# Nanobody design against a Clp R domain-containing protein

Target, a bacterial Clp R domain-containing protein: MTGPEPLRLTEILTTSSAVANYLGQPEVTAGHMLSAIAILRGEMTMESLGRPVSPLVSRIQGGGGAEPRVRELAQRWFARLGGDVGAALDDVQLASFLEELYGLTSET

Starting nanobody (numbered sequentially along the chain): QVQLQESGGGVVGPGGSLRLACAFSGRTSGILALAWFRQTPGEERDFVAAIDPVFGLISYGDFVEGRFTITRDNAKNTVNLQMNFLKPEDTADYYCAARVGDGEKGGIDYWGQGTQVTVSS

Structure prediction before any mutation:
Amino acid sequence: MTGPEPLRLTEILTTSSAVANYLGQPEVTAGHMLSAIAILRGEMTMESLGRPVSPLVSRIQGGGGAEPRVRELAQRWFARLGGDVGAALDDVQLASFLEELYGLTSET
Amino acid sequence: QVQLQESGGGVVGPGGSLRLACAFSGRTSGILALAWFRQTPGEERDFVAAIDPVFGLISYGDFVEGRFTITRDNAKNTVNLQMNFLKPEDTADYYCAARVGDGEKGGIDYWGQGTQVTVSS
């Protein structure tokens, strides 16, 4: 097995929100998305992020926010999917998505 | 299982407006995407709009051309489609859809029964 399973943008978004919630943080960051991708690829576990934080911040899901630049990136990719919003990203798309995410982490 | 119920369809003149609503009920956890599609008899379904339940990200079909707006009301578990500047070619059955996670990957699509929009000249 040499390639990761295809990932769906919607899975990345959902898991990113879960990562932020697990860490008790109110906004999804590029770091949360990178962790989410690693978790979805089986390269790490949620527990490897440490102990979960108080549930007082668990309300990110269901309308949770993202840092503005993360939201803009996700918006561009979501719009590209059109009517195929559940489609998996192929290897080229995932690589491009990751490059953009890494770019966001280097800006801060 | 998710149940979807559309409402707000009707008959309107060219240039008119309608507001469609889709109510979700049942098991709403795990929704990956919420969308509107439309279909005319004898044709394939056309993508109209989608909204992401996590970040509120939005996508529109090309034919929308800025005339429709999708919104979500989390408190009411509804997704709405505001349709402005309607044209006769917008006449179709409009379907609400939800993609729900299946515990692994991919997901299962659920569809409403549809609501008819008729734009008569």
């Amino acid at each position: 097995m040499t390639g990761p399973e295809p990932l769906r943008l919607t899975e990345i978004l959902t898991t990113s929100s879960a990562v932020a919630n697990y860490l008790g943080q109110p906004e999804v960051t590029a770091g949360h998305m990178l962790s989410a991708i690693a978790i979805l690829r089986g390269e790490m576990t949620m527990e490897s992020l440490g102990r979960p934080v108080s549930p007082l911040v668990s309300r990110i899901q269901g309308g949770g926010g993202a840092e503005p630049r993360v939201r803009e990136l996700a918006q561009r990719w979501f719009a590209r999917l059109g009517g195929d919003v559940g489609a998996a990203l192929d290897d080229v798309q995932l690589a491009s998505f990751l490059e953009e995410l890494y770019g966001l982490t280097s800006e801060t | 299982q998710v149940q979807l119920q559309e409402s707000g369809g009707g008959v309107v003149g060219p240039g008119g407006s309608l507001r469609l609503a889709c109510a979700f009920s049942g098991r709403t956890s795990g929704i990956l995407a919420l969308a509107w599609f439309r279909q005319t008899p004898g044709e394939e379904r056309d993508f109209v709009a989608a909204i992401d339940p996590v970040f509120g990200l939005i996508s529109y079909g090309d034919f929308v051309e800025g005339r429709f707006t999708i919104t979500r009301d989390n408190a009411k578990n509804t997704v709405n489609l505001q349709m402005n500047f309607l044209k006769p070619e917008d006449t179709a059955d409009y379907y609400c859809a939800a993609r729900v996670g299946d515990g692994e990957k991919g997901g299962i699509d659920y569809w409403g029964q549809g609501t008819q929009v008729t734009v008569s000249s």

All structures and binding effects here are computational predictions, not measurements.

Round 1. The mutation A33M, in CDR1, was predicted to impair binding. The binder's A33 had only grazed target V85, and with methionine the complex could not be modelled with confidence. The longer side chain may not have fitted there. The starting design remained the current lead.

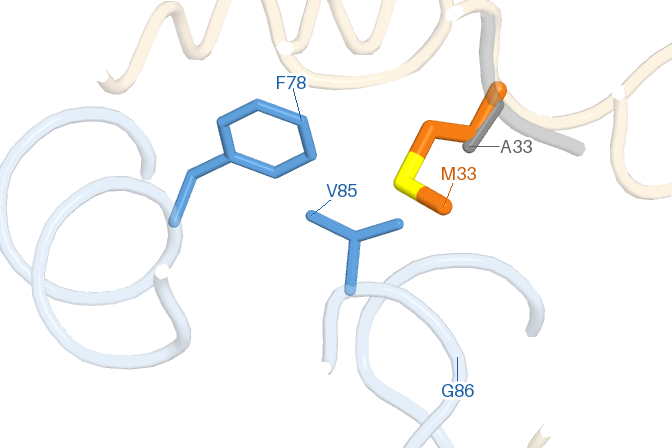
A33M beside target F78, V85 and G86, with the old side chain in gray, the new one in orange and the target in blue. Only one of the repeated predictions is pictured each time, with dashes for its possible hydrogen bonds; the text counts only contacts that most of the models share.

Round 2. A33V, with K105F and I108V in CDR3, left predicted binding essentially unchanged. Valine at 33 packed against target V85, while phenylalanine at 105 gave up a salt bridge to target E5 and only brushed target R8. Position 108 made no stable contact either way. A gain and a loss may have cancelled, and none of the three was kept.

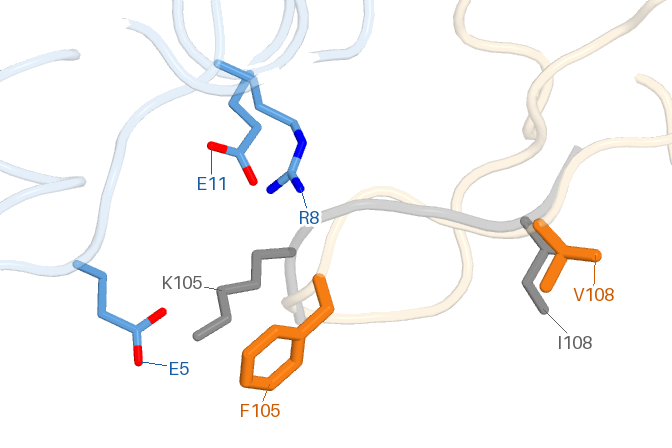
K105F and I108V with target E5, R8 and E11.

Round 3. Owing to A33V, G106Y and D109N, the modelled complex strengthened. The binder's V33 packed on target F78 and V85, a hydrophobic pair suited to a compact nonpolar side chain. In CDR3, Y106 lightly touched target R8, G86 and A88, and position 109 stayed clear. The gain came although binder K105 lost its salt bridge and binder R99 lost its hydrogen bond and packing with target G86. No mutation could be credited alone, and all three entered the current lead.

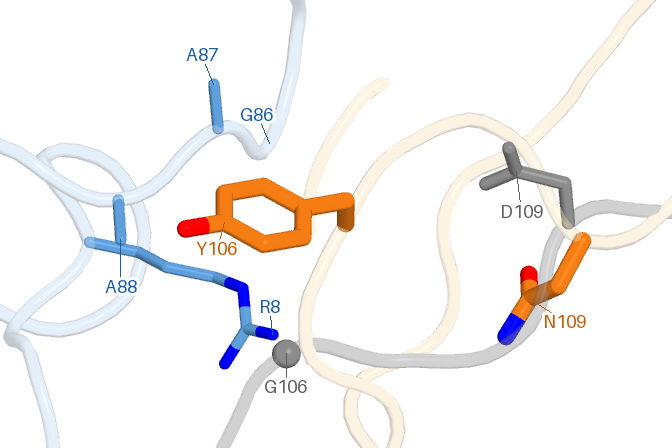
G106Y and D109N with target R8, G86, A87 and A88.

Round 4. Grafting G30S, E104P and I108V onto the current lead left its predicted grip about the same. Position 30 in CDR1 and position 108 made no lasting contact, and proline at 104 in CDR3 dropped a faint one with target R8. Binder R99 regained its packing on target G86, to no evident benefit. The lead was retained.

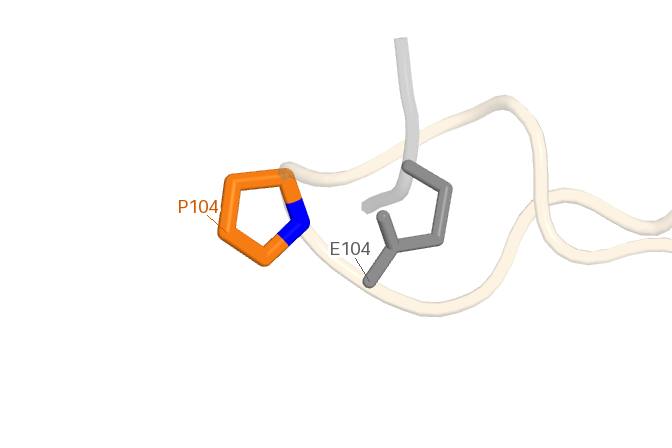
E104P, with no target residue near enough to show.

Round 5. The L32R, V33A and K105Y variant was predicted to bind far less favorably than the current lead. No reliable pose emerged. In the lead, binder L32 in CDR1 had packed on target T14, V33 on target F78 and V85, and K105 had made a backbone hydrogen bond to target R8. Adding a charge at 32 while trimming 33 plausibly undermined CDR1 packing, though the effects were not separated. All three were discarded.

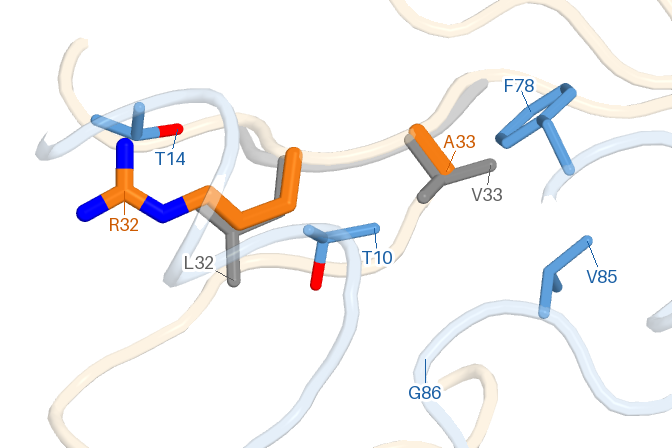
L32R and V33A with target T10, T14, F78, V85 and G86.

Round 6. With A50Y, D52E and V54I, all in CDR2, the binder was predicted to grip worse. Positions 50 and 52 had both packed on target F78; now Y50 lay on target V85 and E52 had no steady partner. Position 54 moved from target T14 to G65 and made a backbone hydrogen bond to target R71. The pose shifted, gaining contacts elsewhere but pulling binder V33 off target V85 and framework F47 off target G82 and G83. The larger side chains probably could not fit the original arrangement, and the lead stood.

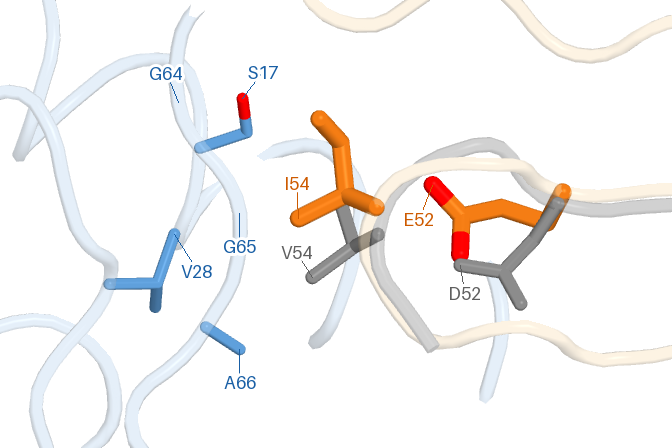
V54I and D52E with target S17, V28, G64, G65 and A66.

Round 7. Model output for K105F alone showed largely unaltered binding. The backbone hydrogen bond to target R8 disappeared and the phenylalanine found no partner, suggesting that this CDR3 position contributed little. The lysine stayed.

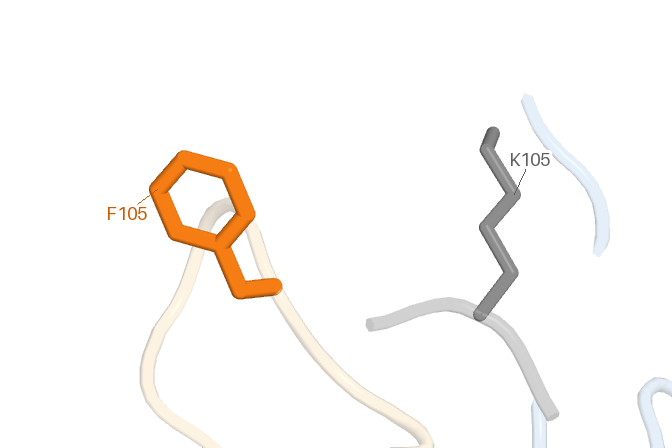
K105F, with no target residue near enough to show.

Round 8. I108V alone left predicted binding much as it was. Neither side chain held a contact with the target, so removing one carbon had little to act on. The lead did not change.

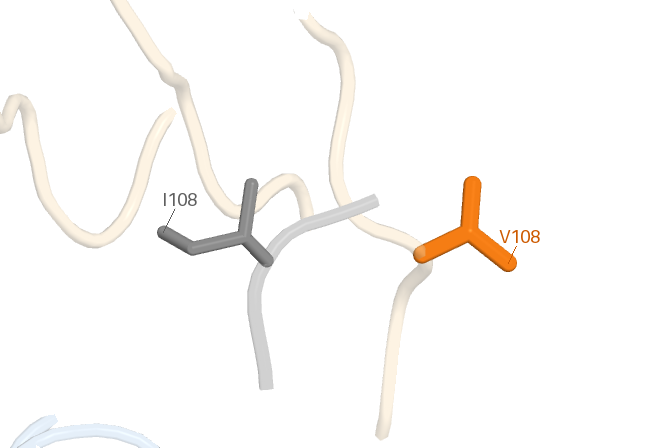
I108V, with no target residue near enough to show.

Round 9. Owing to P53T in CDR2, the computed complex strengthened. Neither residue made steady contact with the target, but neighboring V54 gained packing on target L13, while binder S59 lost a hydrogen bond to the backbone of target A79. The effect was presumably indirect: removing the proline ring may have let the loop settle better against the target. P53T joined the current lead.

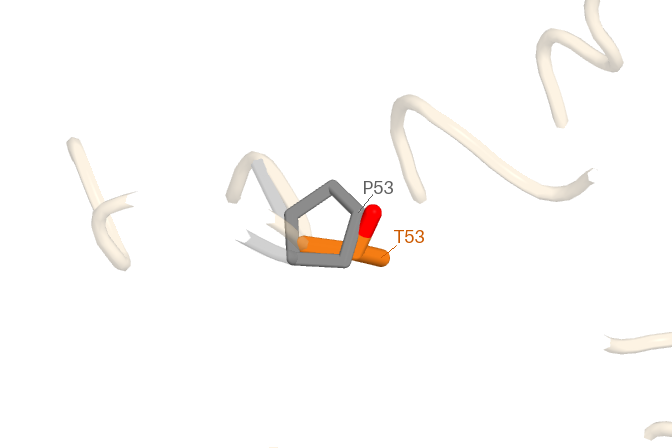
P53T, with no target residue near enough to show.

Round 10. Grafting G101P, E104P and N109D onto CDR3 made little difference to the predicted grip. Positions 101 and 109 remained out of contact. P104 gained a backbone hydrogen bond to target R8 and binder S59 recovered its bond to target A79, while binder Y106 stopped packing on R8. These exchanges brought no net benefit and were not carried forward.

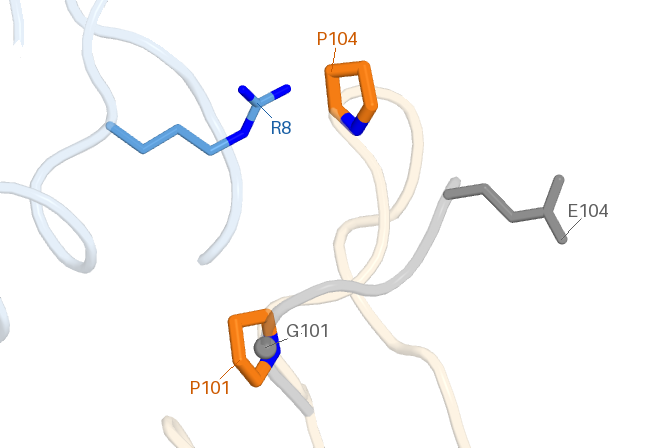
E104P and G101P with target R8.

Round 11. The L32F, I51V and S59G variant was predicted to bind less favorably than the current lead. Phenylalanine at 32 turned a light touch on target T14 into packing, and position 51 in CDR2 grazed target F78 as before. Glycine at 59, also in CDR2, lacked the side chain that had packed on F78. That loss was a plausible cause, though not tested alone. The lead was kept.

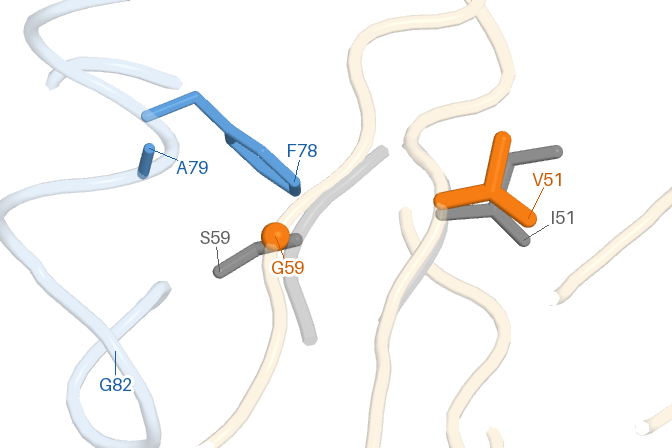
S59G and I51V with target F78, A79 and G82.

Round 12. With R99N, G101A and I108V in CDR3, the binder was predicted to grip better. Its R99 had packed on target G86 but sat close to the like charge of target R8; the neutral N99 only skimmed target R8, T10, V85 and G86. Position 101 stayed out of contact, and 108 still grazed target V85. Relief of charge repulsion was a likely explanation, although R99N was never isolated. All three passed into the current lead.

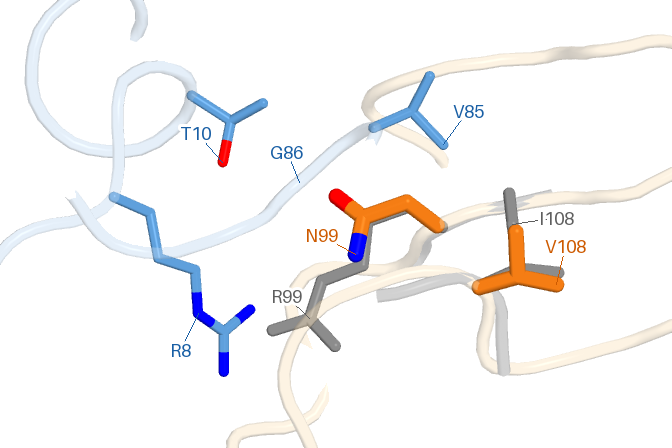
R99N and I108V with target R8, T10, V85 and G86.

Round 13. Model output for L57P in CDR2 showed severely impaired binding. The leucine had packed along a target helix, against R71, A74, Q75 and F78, and the variant had no trustworthy pose. Proline likely both removed that packing and distorted the backbone beside binder I58, which had hydrogen-bonded to target Q75. The leucine stayed.

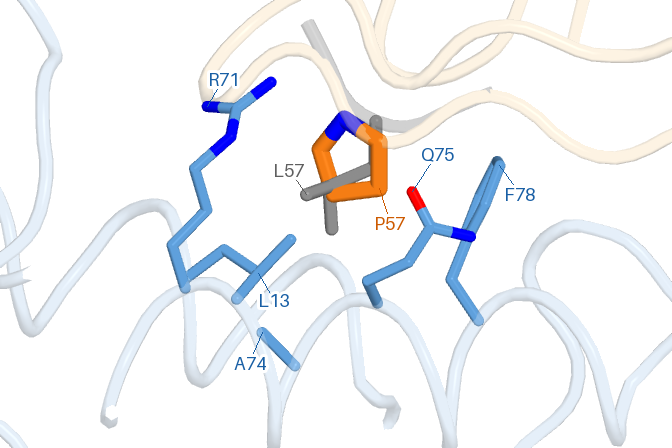
L57P with target L13, R71, A74, Q75 and F78.

Round 14. Y106D in CDR3 left predicted binding about the same. The tyrosine had packed on target R8 and A88, whereas the aspartate merely brushed target A87. The ring's contacts therefore appeared dispensable in this design. The lead kept Y106.

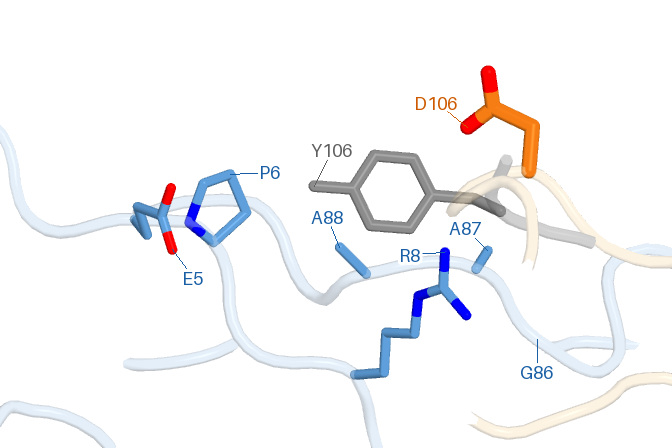
Y106D with target E5, P6, R8, G86, A87 and A88.

Round 15. Owing to A50I, the modelled complex weakened sharply. The binder's alanine had packed on target F78, and with isoleucine no dependable pose was found. Together with the tyrosine of round 6, this suggested too little room for a bulky side chain, even a hydrophobic one. A50 was retained.

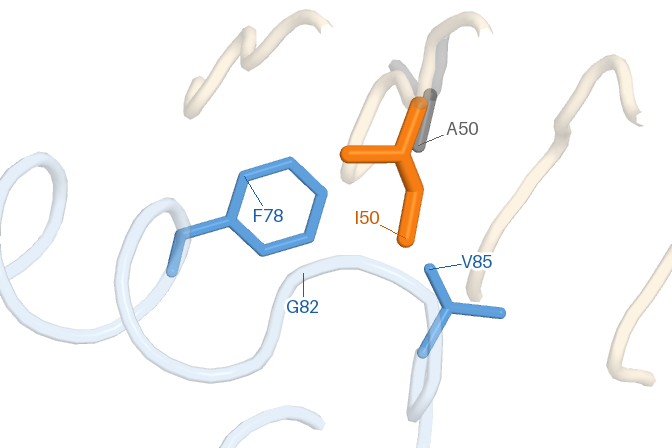
A50I with target F78, G82 and V85.

Round 16. Grafting F55P, I58Y and S59A onto CDR2 greatly loosened the predicted grip. The model could not place the variant with confidence. In the lead, F55 had nestled among target L13, V28, M33, A66 and A74 and made a backbone hydrogen bond to target R71, while I58 bonded to target Q75 and S59 packed on target F78. Losing the aromatic ring was the likeliest cause, though the other mutations may have contributed. None was adopted.

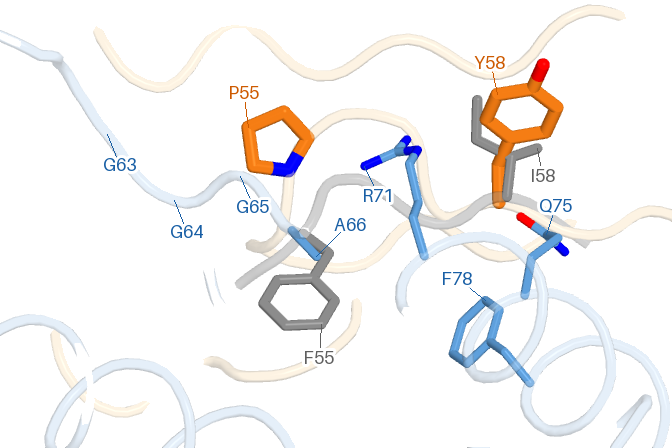
F55P and I58Y with target G65, A66, R71, Q75 and F78.

Round 17. The F55D, V100L and K105V variant was computed to bind far less favorably than the current lead. It too lacked a credible pose. Binder V100 and K105 in CDR3 had only grazed target R8, so suspicion fell on F55D, which swapped the ring for a charge at a hydrophobic site. The lead was unchanged.

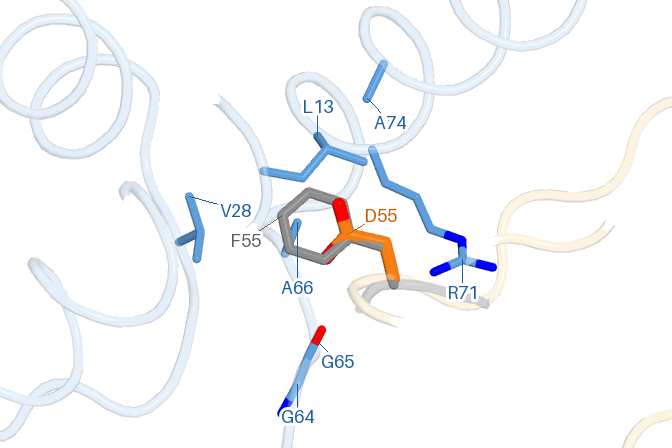
F55D with target L13, V28, A66, R71 and A74.

The best design was the lead from round 12, carrying A33V, P53T, R99N, G101A, G106Y, I108V and D109N. It was predicted to bind far better than the starting nanobody, with moderate confidence in the modelled interface.

Final sequence: QVQLQESGGGVVGPGGSLRLACAFSGRTSGILVLAWFRQTPGEERDFVAAIDTVFGLISYGDFVEGRFTITRDNAKNTVNLQMNFLKPEDTADYYCAANVADGEKYGVNYWGQGTQVTVSS

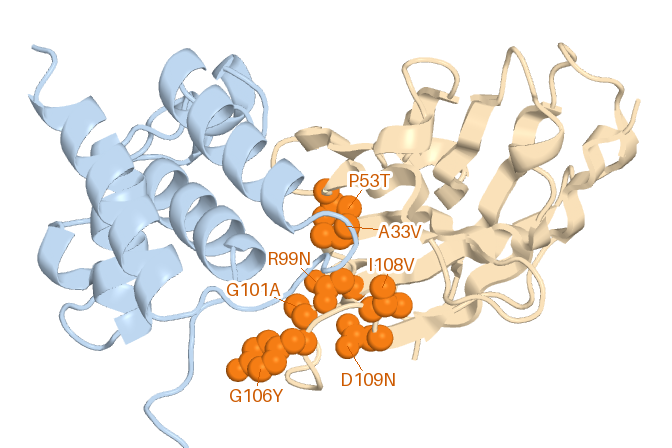
The final complex, with the target in pale blue, the binder in pale orange and the side chains that differ from the start as orange spheres.

Against this target, the predictions favor an interface carried by CDR2: a large hydrophobic ring at binder position 55 among target L13, V28, M33, A66 and A74, and leucine at 57 along the helix from target R71 to F78. Backbone hydrogen bonds from binder positions 55, 56 and 58 to target R71 and Q75 support them. Around target F78, the predictions favor modest side chains on the binder (V33, A50, D52 and S59), with framework F37 and F47 resting on the target's G82–G83 loop. They prefer threonine to proline at binder position 53, and probably a neutral residue at 99, near target R8. Much of the rest of CDR3 appears tolerant. The changes to avoid are a long side chain at 33, bulk at 50 and proline at 57. On the evidence of combined mutations only, so are proline or aspartate at 55, arginine at 32 and glycine at 59.